User: How can a small binder cover exposed aromatic side chains while accommodating the charges around them? That is the problem on this helical face of the Hpt domain-containing protein from Treponema sp.

Target: MTIRECYEKSGEDFNEVYERLLSEDRIIRFAIKFFETPEFSELEKALEEKNADAAFRAAHTFKGNALSMGFLVLAQKVSDIVELLRPRPSAEPGLDEALALFKDFKTEYERIKDIFQELQ

Starting minibinder: MSEEEEREKYKKEVKELVELLEELLKKYPKDISYEEFIKKHKDELRKFFEKYPGIDEESALRLFLSGVLDSQ

Reply: Nonpolar surfaces favor burial, whereas charges need water or a partner. The binder's first and third helices meet both kinds of surface. All structures and outcomes here are predictions, untested by experiment.

User: What does E3H/R62I do?

Reply: It is predicted to destabilize the complex. The replacements remove salt bridges from binder Glu3 in helix 1 to target Lys63, and from binder Arg62 in helix 3 to target Glu39. The variant cannot be placed reliably, so its contacts are unknown.

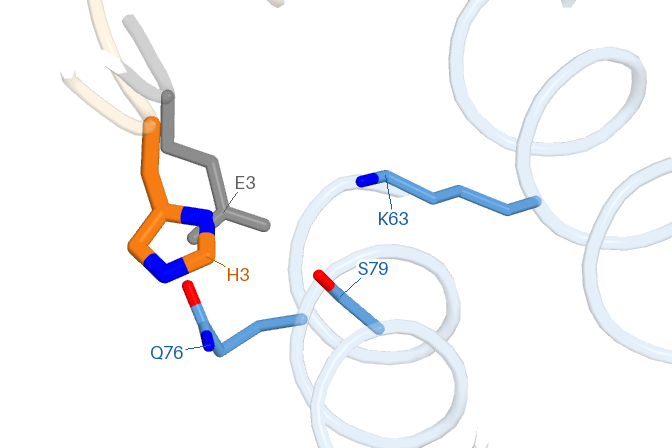
E3H near target Lys63, Gln76 and Ser79, with the old side chain gray, the new one orange and target residues blue. These views use one predicted model apiece and draw its polar contacts as dashes; some don't hold up in repeat predictions, and the text doesn't count them.

User: And E6I/R62H?

Reply: This is computed to be unfavorable. Binder position 6 only grazes the target either way, while His62 gives up arginine's contacts with target Pro38 and Glu39, a possible cause.

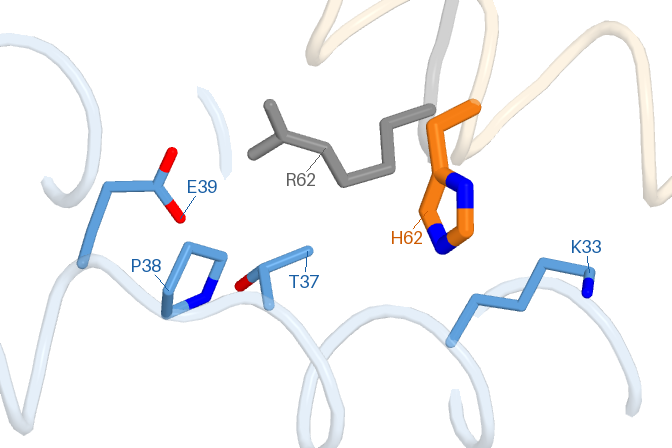
R62H beside target Lys33, Thr37, Pro38 and Glu39.

User: What about S59D/L63F?

Reply: Predicted stability is essentially unchanged. Binder Phe63 keeps leucine's contacts around target Phe30 and Phe34 and adds Met69. Binder Asp59 hydrogen-bonds to target Thr61 instead of Glu39 and Asn65, and the salt bridge to Glu39 disappears. Gains and losses may cancel.

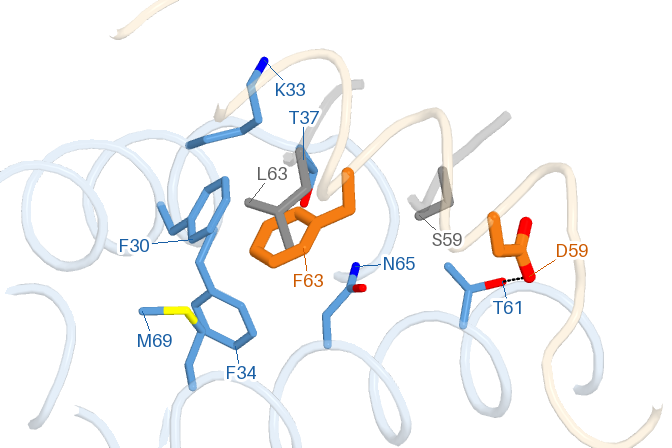
S59D/L63F among target Phe30, Phe34, Thr61 and Met69.

User: How does L63E/G67E fare?

Reply: It is predicted to destabilize the complex greatly, leaving no dependable arrangement. Binder Leu63 lies against target Phe30 and Phe34, with the binder's Gly67 at the patch's edge. Burying a carboxylate there would probably be costly.

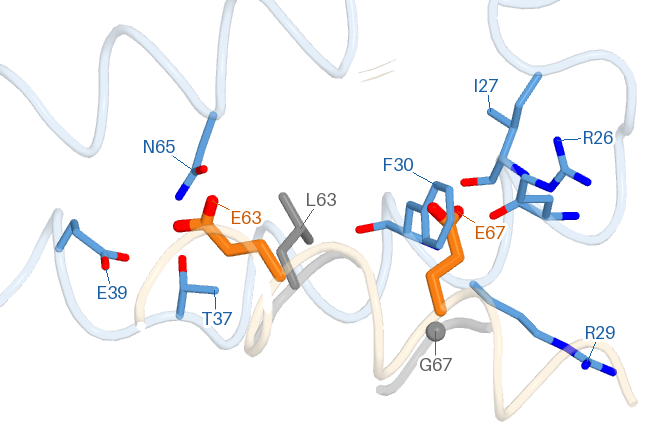
L63E/G67E overlaid on the earlier pose, near target Arg29, Phe30 and Asn65.

User: And E6R/L63R?

Reply: This is computed to be strongly unfavorable, again without a trustworthy placement. Since binder Glu6 is peripheral, the likelier cause is position 63, whose aromatic surroundings seem to reject either charge.

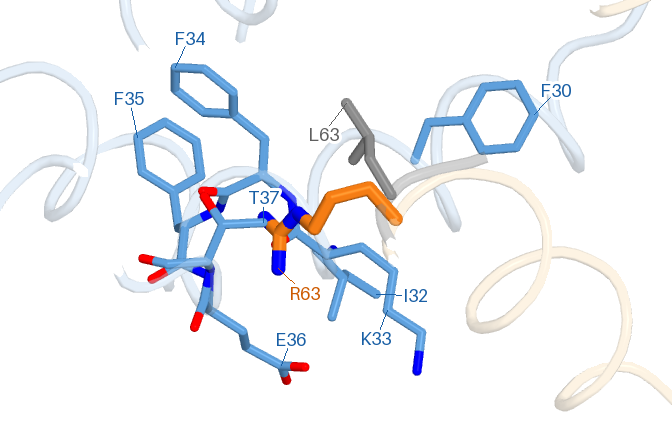
L63R overlaid on the earlier pose, near target Phe30, Lys33 and Phe34.

User: What happens with R7M/K11N?

Reply: The computed effect is neutral. In helix 1, Met7 touches target Leu67 as arginine did. Binder Asn11 loses the salt bridge to target Glu16 but also removes a positive charge beside target Arg20, perhaps an even trade.

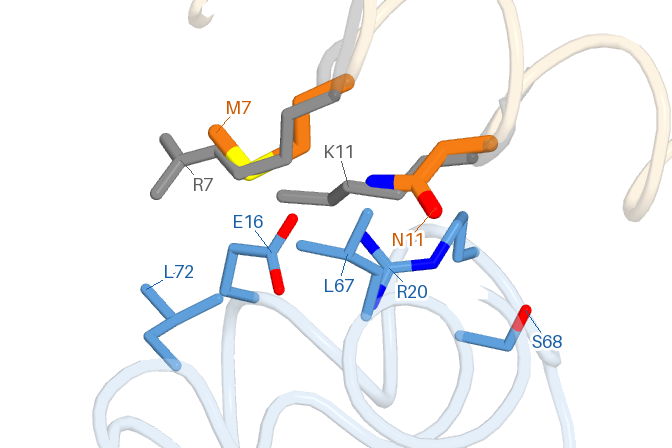
R7M/K11N near target Glu16, Arg20 and Leu67.

User: What about R7D/S33T?

Reply: It is predicted to stabilize the complex greatly and becomes the best design so far, so subsequent variants carry both replacements. Binder Asp7 retains contact with target Leu67 and gains a salt bridge to Lys63, which arginine could not form. This charge reversal probably explains the gain, as binder loop position 33 makes no lasting contact before or after, though neither replacement appears alone.

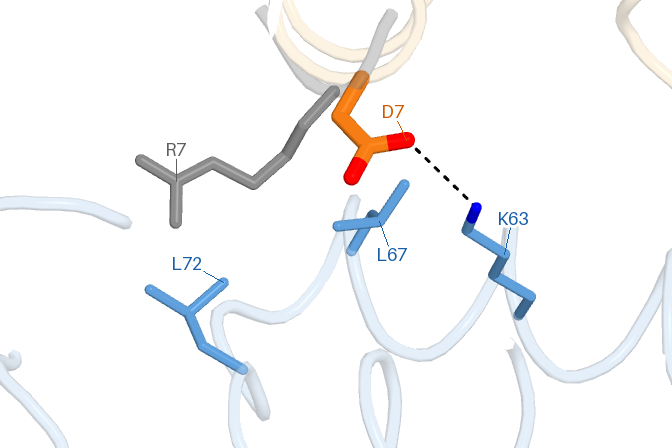
R7D beside target Lys63, Leu67 and Leu72.

User: How does E3N/D70W compare with that design?

Reply: It is computed to be unfavorable. Binder Asn3 loses the salt bridge to target Lys63 and the hydrogen bond to Ser79. Binder Trp70 rests against target Arg29 but cannot replace aspartate's pairing with Lys33. Losing charge pairs at both ends plausibly matters.

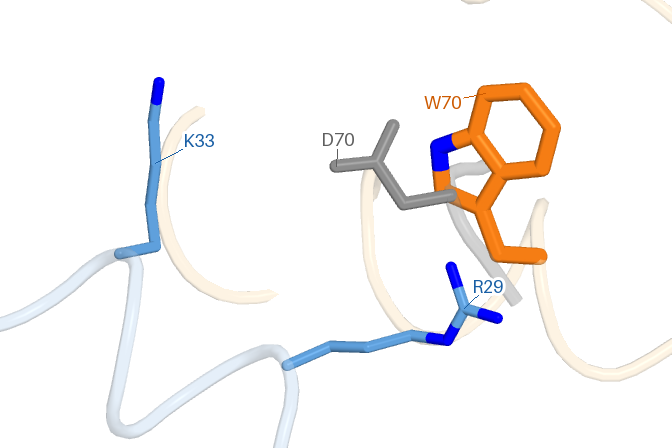
D70W beside target Arg29 and Lys33.

User: And F64M/S71I?

Reply: Little changes in predicted stability. Binder Met64 still covers target Phe30, though no longer Ser68, and binder Ile71 finds no steady partner. The salt bridge to target Glu39 also goes, suggesting it is dispensable here.

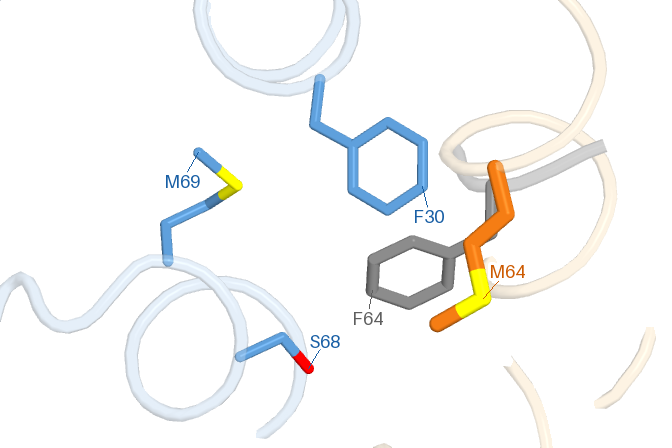
F64M near target Phe30, Ser68 and Met69.

User: What does T33D/L63M do?

Reply: It is computed to be neutral. Binder position 33 stays out of contact. The binder's flexible Met63 trades target Phe30 and Lys33 for Met69 while keeping Phe34 and Asn65, apparently enough nonpolar coverage.

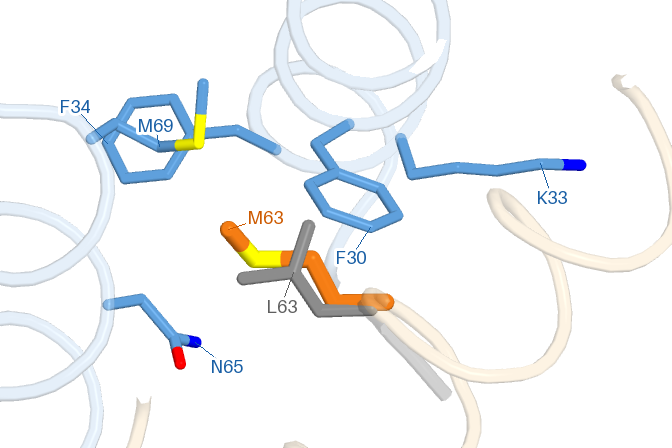
L63M among target Phe30, Phe34, Asn65 and Met69.

User: And G67E/S71Q?

Reply: Modelled stability holds level, although binder Glu67 approaches the like-charged target Glu36, the salt bridge to target Lys33 is lost, and binder Gln71 has no lasting contact. This tolerance points to L63E as the main problem in L63E/G67E.

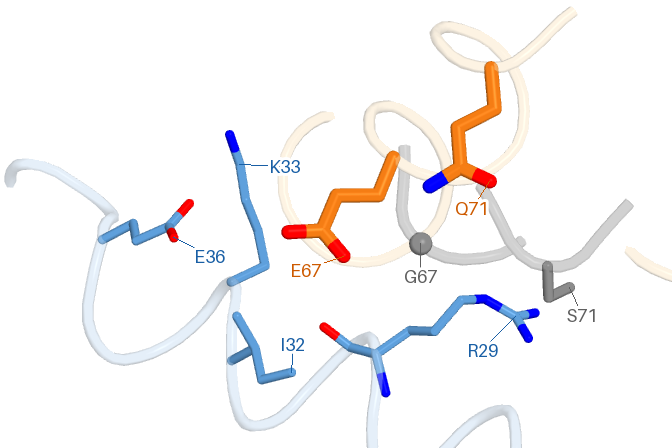
G67E/S71Q near target Arg29, Lys33 and Glu36, with the old binder overlaid on the new pose.

User: How about Y10T/V68H?

Reply: The pair is predicted to destabilize the complex. Binder Tyr10 spans target Gly64 and Leu67, whereas threonine reaches only Leu67. Binder His68 keeps valine's contact with target Phe30 and adds a hydrogen bond to Arg29. Either the lost ring or the added polarity beside Phe30 could be responsible.

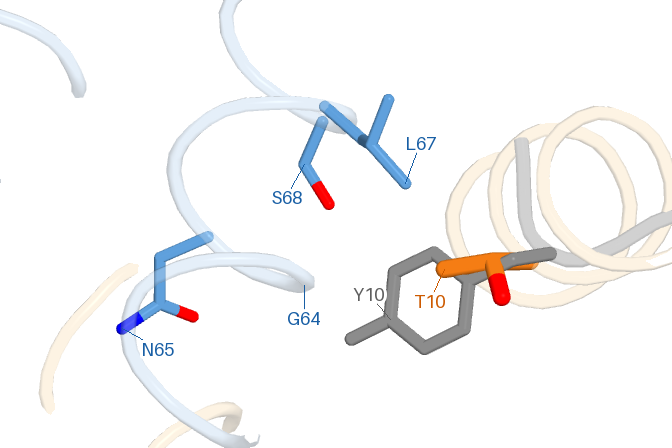
Y10T near target Gly64 and Leu67.

User: What happens with E3Q/R62G?

Reply: No appreciable change is predicted. Binder Gln3 loses its salt bridge but hydrogen-bonds to target Gln76 and Ser79, which may compensate. Binder Gly62 abandons target Pro38 and Glu39, so arginine seems inessential in this design.

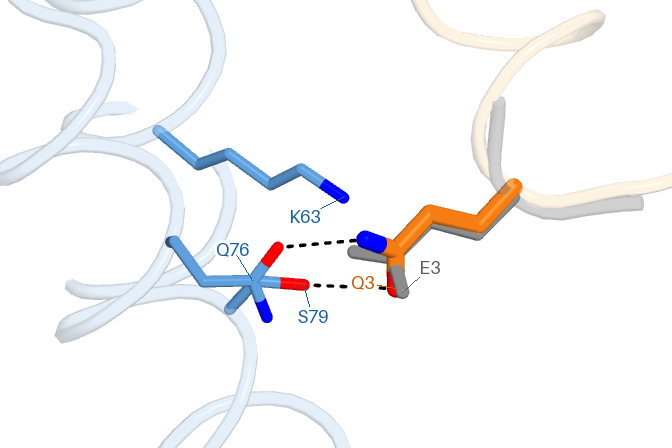
E3Q beside target Lys63, Gln76 and Ser79.

User: And E3Y/Y10T?

Reply: This variant is computed to be unfavorable. Binder Tyr3 leans on target Glu83 instead of bonding to Lys63 and Ser79. Binder Thr10 touches both target Gly64 and Leu67 this time, but offers less surface than tyrosine. Both replacements may contribute.

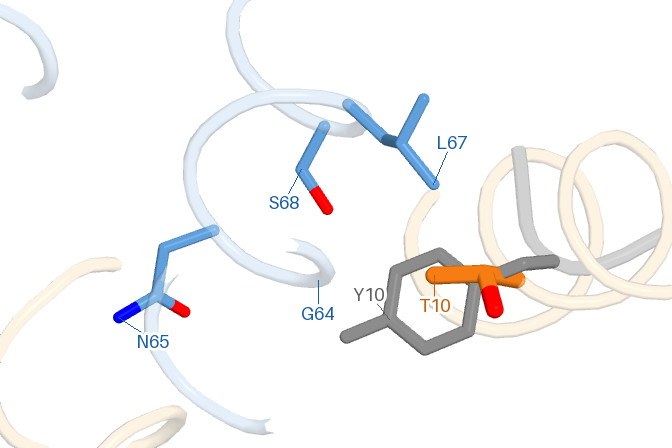
Y10T near target Gly64, Asn65, Leu67 and Ser68.

User: What about R62Y/D70E?

Reply: Predicted stability stays about the same. Binder Tyr62 exchanges the salt bridge to target Glu39 for a hydrogen bond to Glu36 and contact with Lys33 and Thr37. Binder Glu70 preserves the charge pair with target Lys33 but loses the backbone hydrogen bond to Arg29.

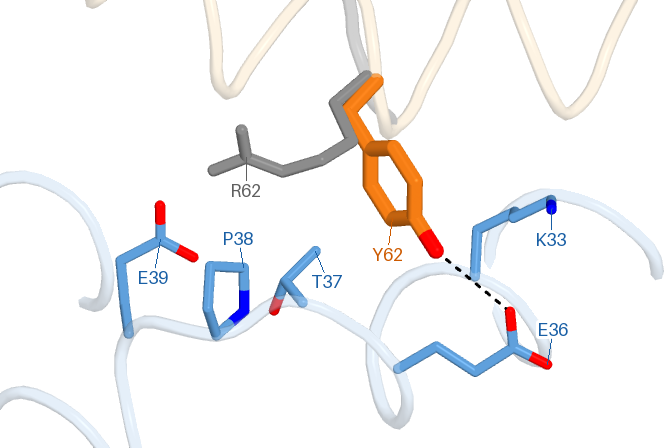
R62Y among target Lys33, Glu36, Thr37 and Glu39.

User: How does K11G/F64I fare?

Reply: It is computed to make little difference. Binder Gly11 forfeits the salt bridge to target Glu16, while binder Ile64 still meets target Phe30. Even the binder's Asp7 salt bridge disappears. New contacts from binder Asp56 and Glu58 to target His60 and Thr61 may offset these losses.

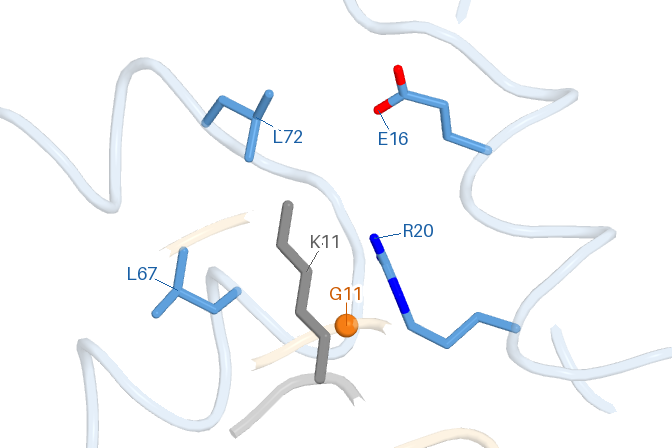
K11G near target Glu16 and Arg20.

User: And E3D/L63F?

Reply: Together they are predicted to destabilize the complex. Binder Asp3 keeps its charge but seems too short to reach target Lys63 and Ser79. Binder Phe63 still covers the aromatic patch and was tolerated earlier, which casts suspicion on E3D, although contacts also vanish elsewhere.

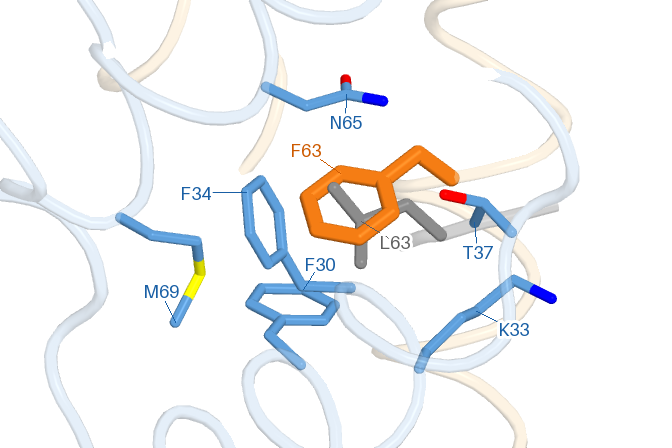
L63F among target Phe30, Phe34, Thr37 and Met69.

User: What does E19W/G54Q do?

Reply: The predicted effect is negligible, as suits peripheral positions. Binder Trp19 makes no persistent contact, and Gln54, in a binder loop, merely brushes target His60.

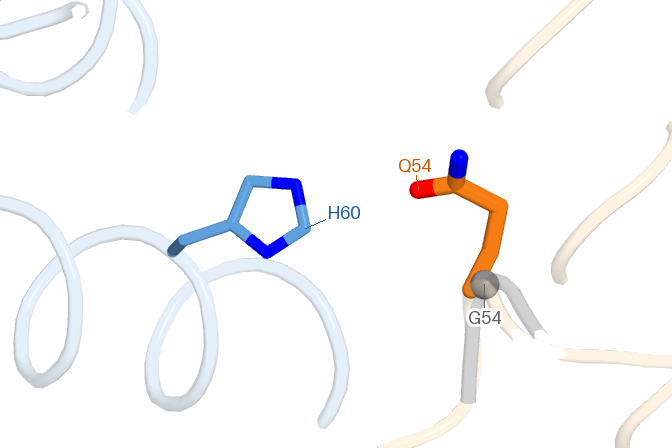
G54Q near target His60.

User: And R62Y/L63I?

Reply: This is computed to be favorable, and both replacements are kept. Binder Tyr62 lies along target Lys33 and hydrogen-bonds to Glu36. Binder Ile63 retains all of leucine's partners and adds target Thr37. Because R62Y/D70E was neutral, isoleucine's branched shape may be what helps, alone or together with tyrosine.

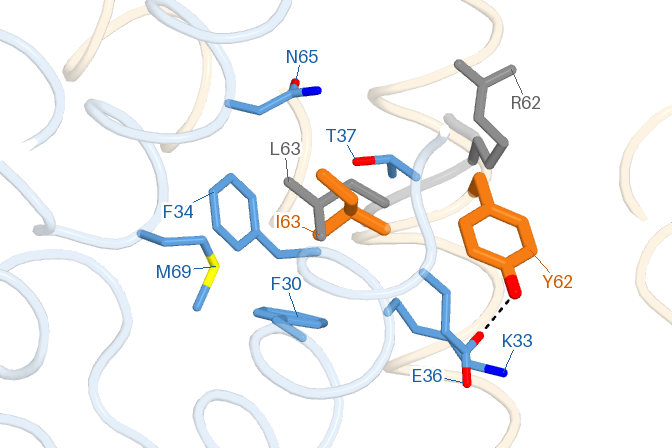
R62Y/L63I among target Phe30, Lys33, Phe34, Glu36 and Thr37.

User: Which design is best overall?

Reply: The one carrying R7D/S33T/R62Y/L63I, predicted to form a far more stable complex than the start, with a confidently modelled interface.

Final sequence: MSEEEEDEKYKKEVKELVELLEELLKKYPKDITYEEFIKKHKDELRKFFEKYPGIDEESALYIFLSGVLDSQ

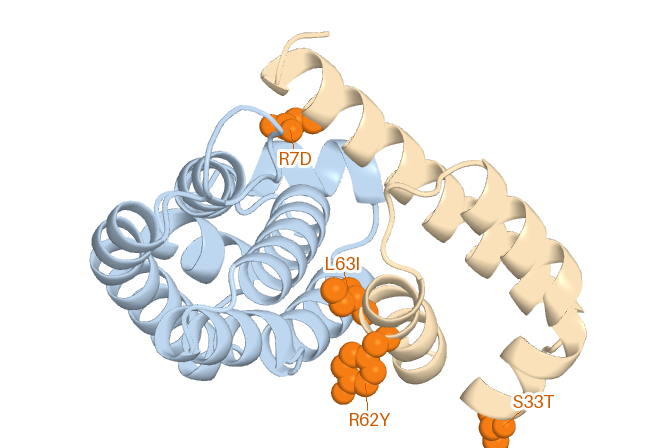
The final complex, with the target pale blue, the binder pale orange and replaced side chains as orange spheres.

User: What does this target want from a binder?

Reply: The predictions favor a nonpolar center, with binder positions 63, 64 and 68 covering target Phe30, and 63 also reaching Phe34. The best design has isoleucine at 63; leucine, methionine and phenylalanine appear tolerated.

Around that center, they favor binder Glu3 and Asp7 facing target Lys63, binder Tyr10 over target Gly64 and Leu67, binder Tyr62 beside target Glu36, and an acid at binder position 70 near target Lys33.

They argue most strongly against charge at binder position 63, and also against shrinking Tyr10 or losing the polar reach that glutamate or glutamine provides at position 3. Since the replacements come in pairs, each single-position preference remains an inference.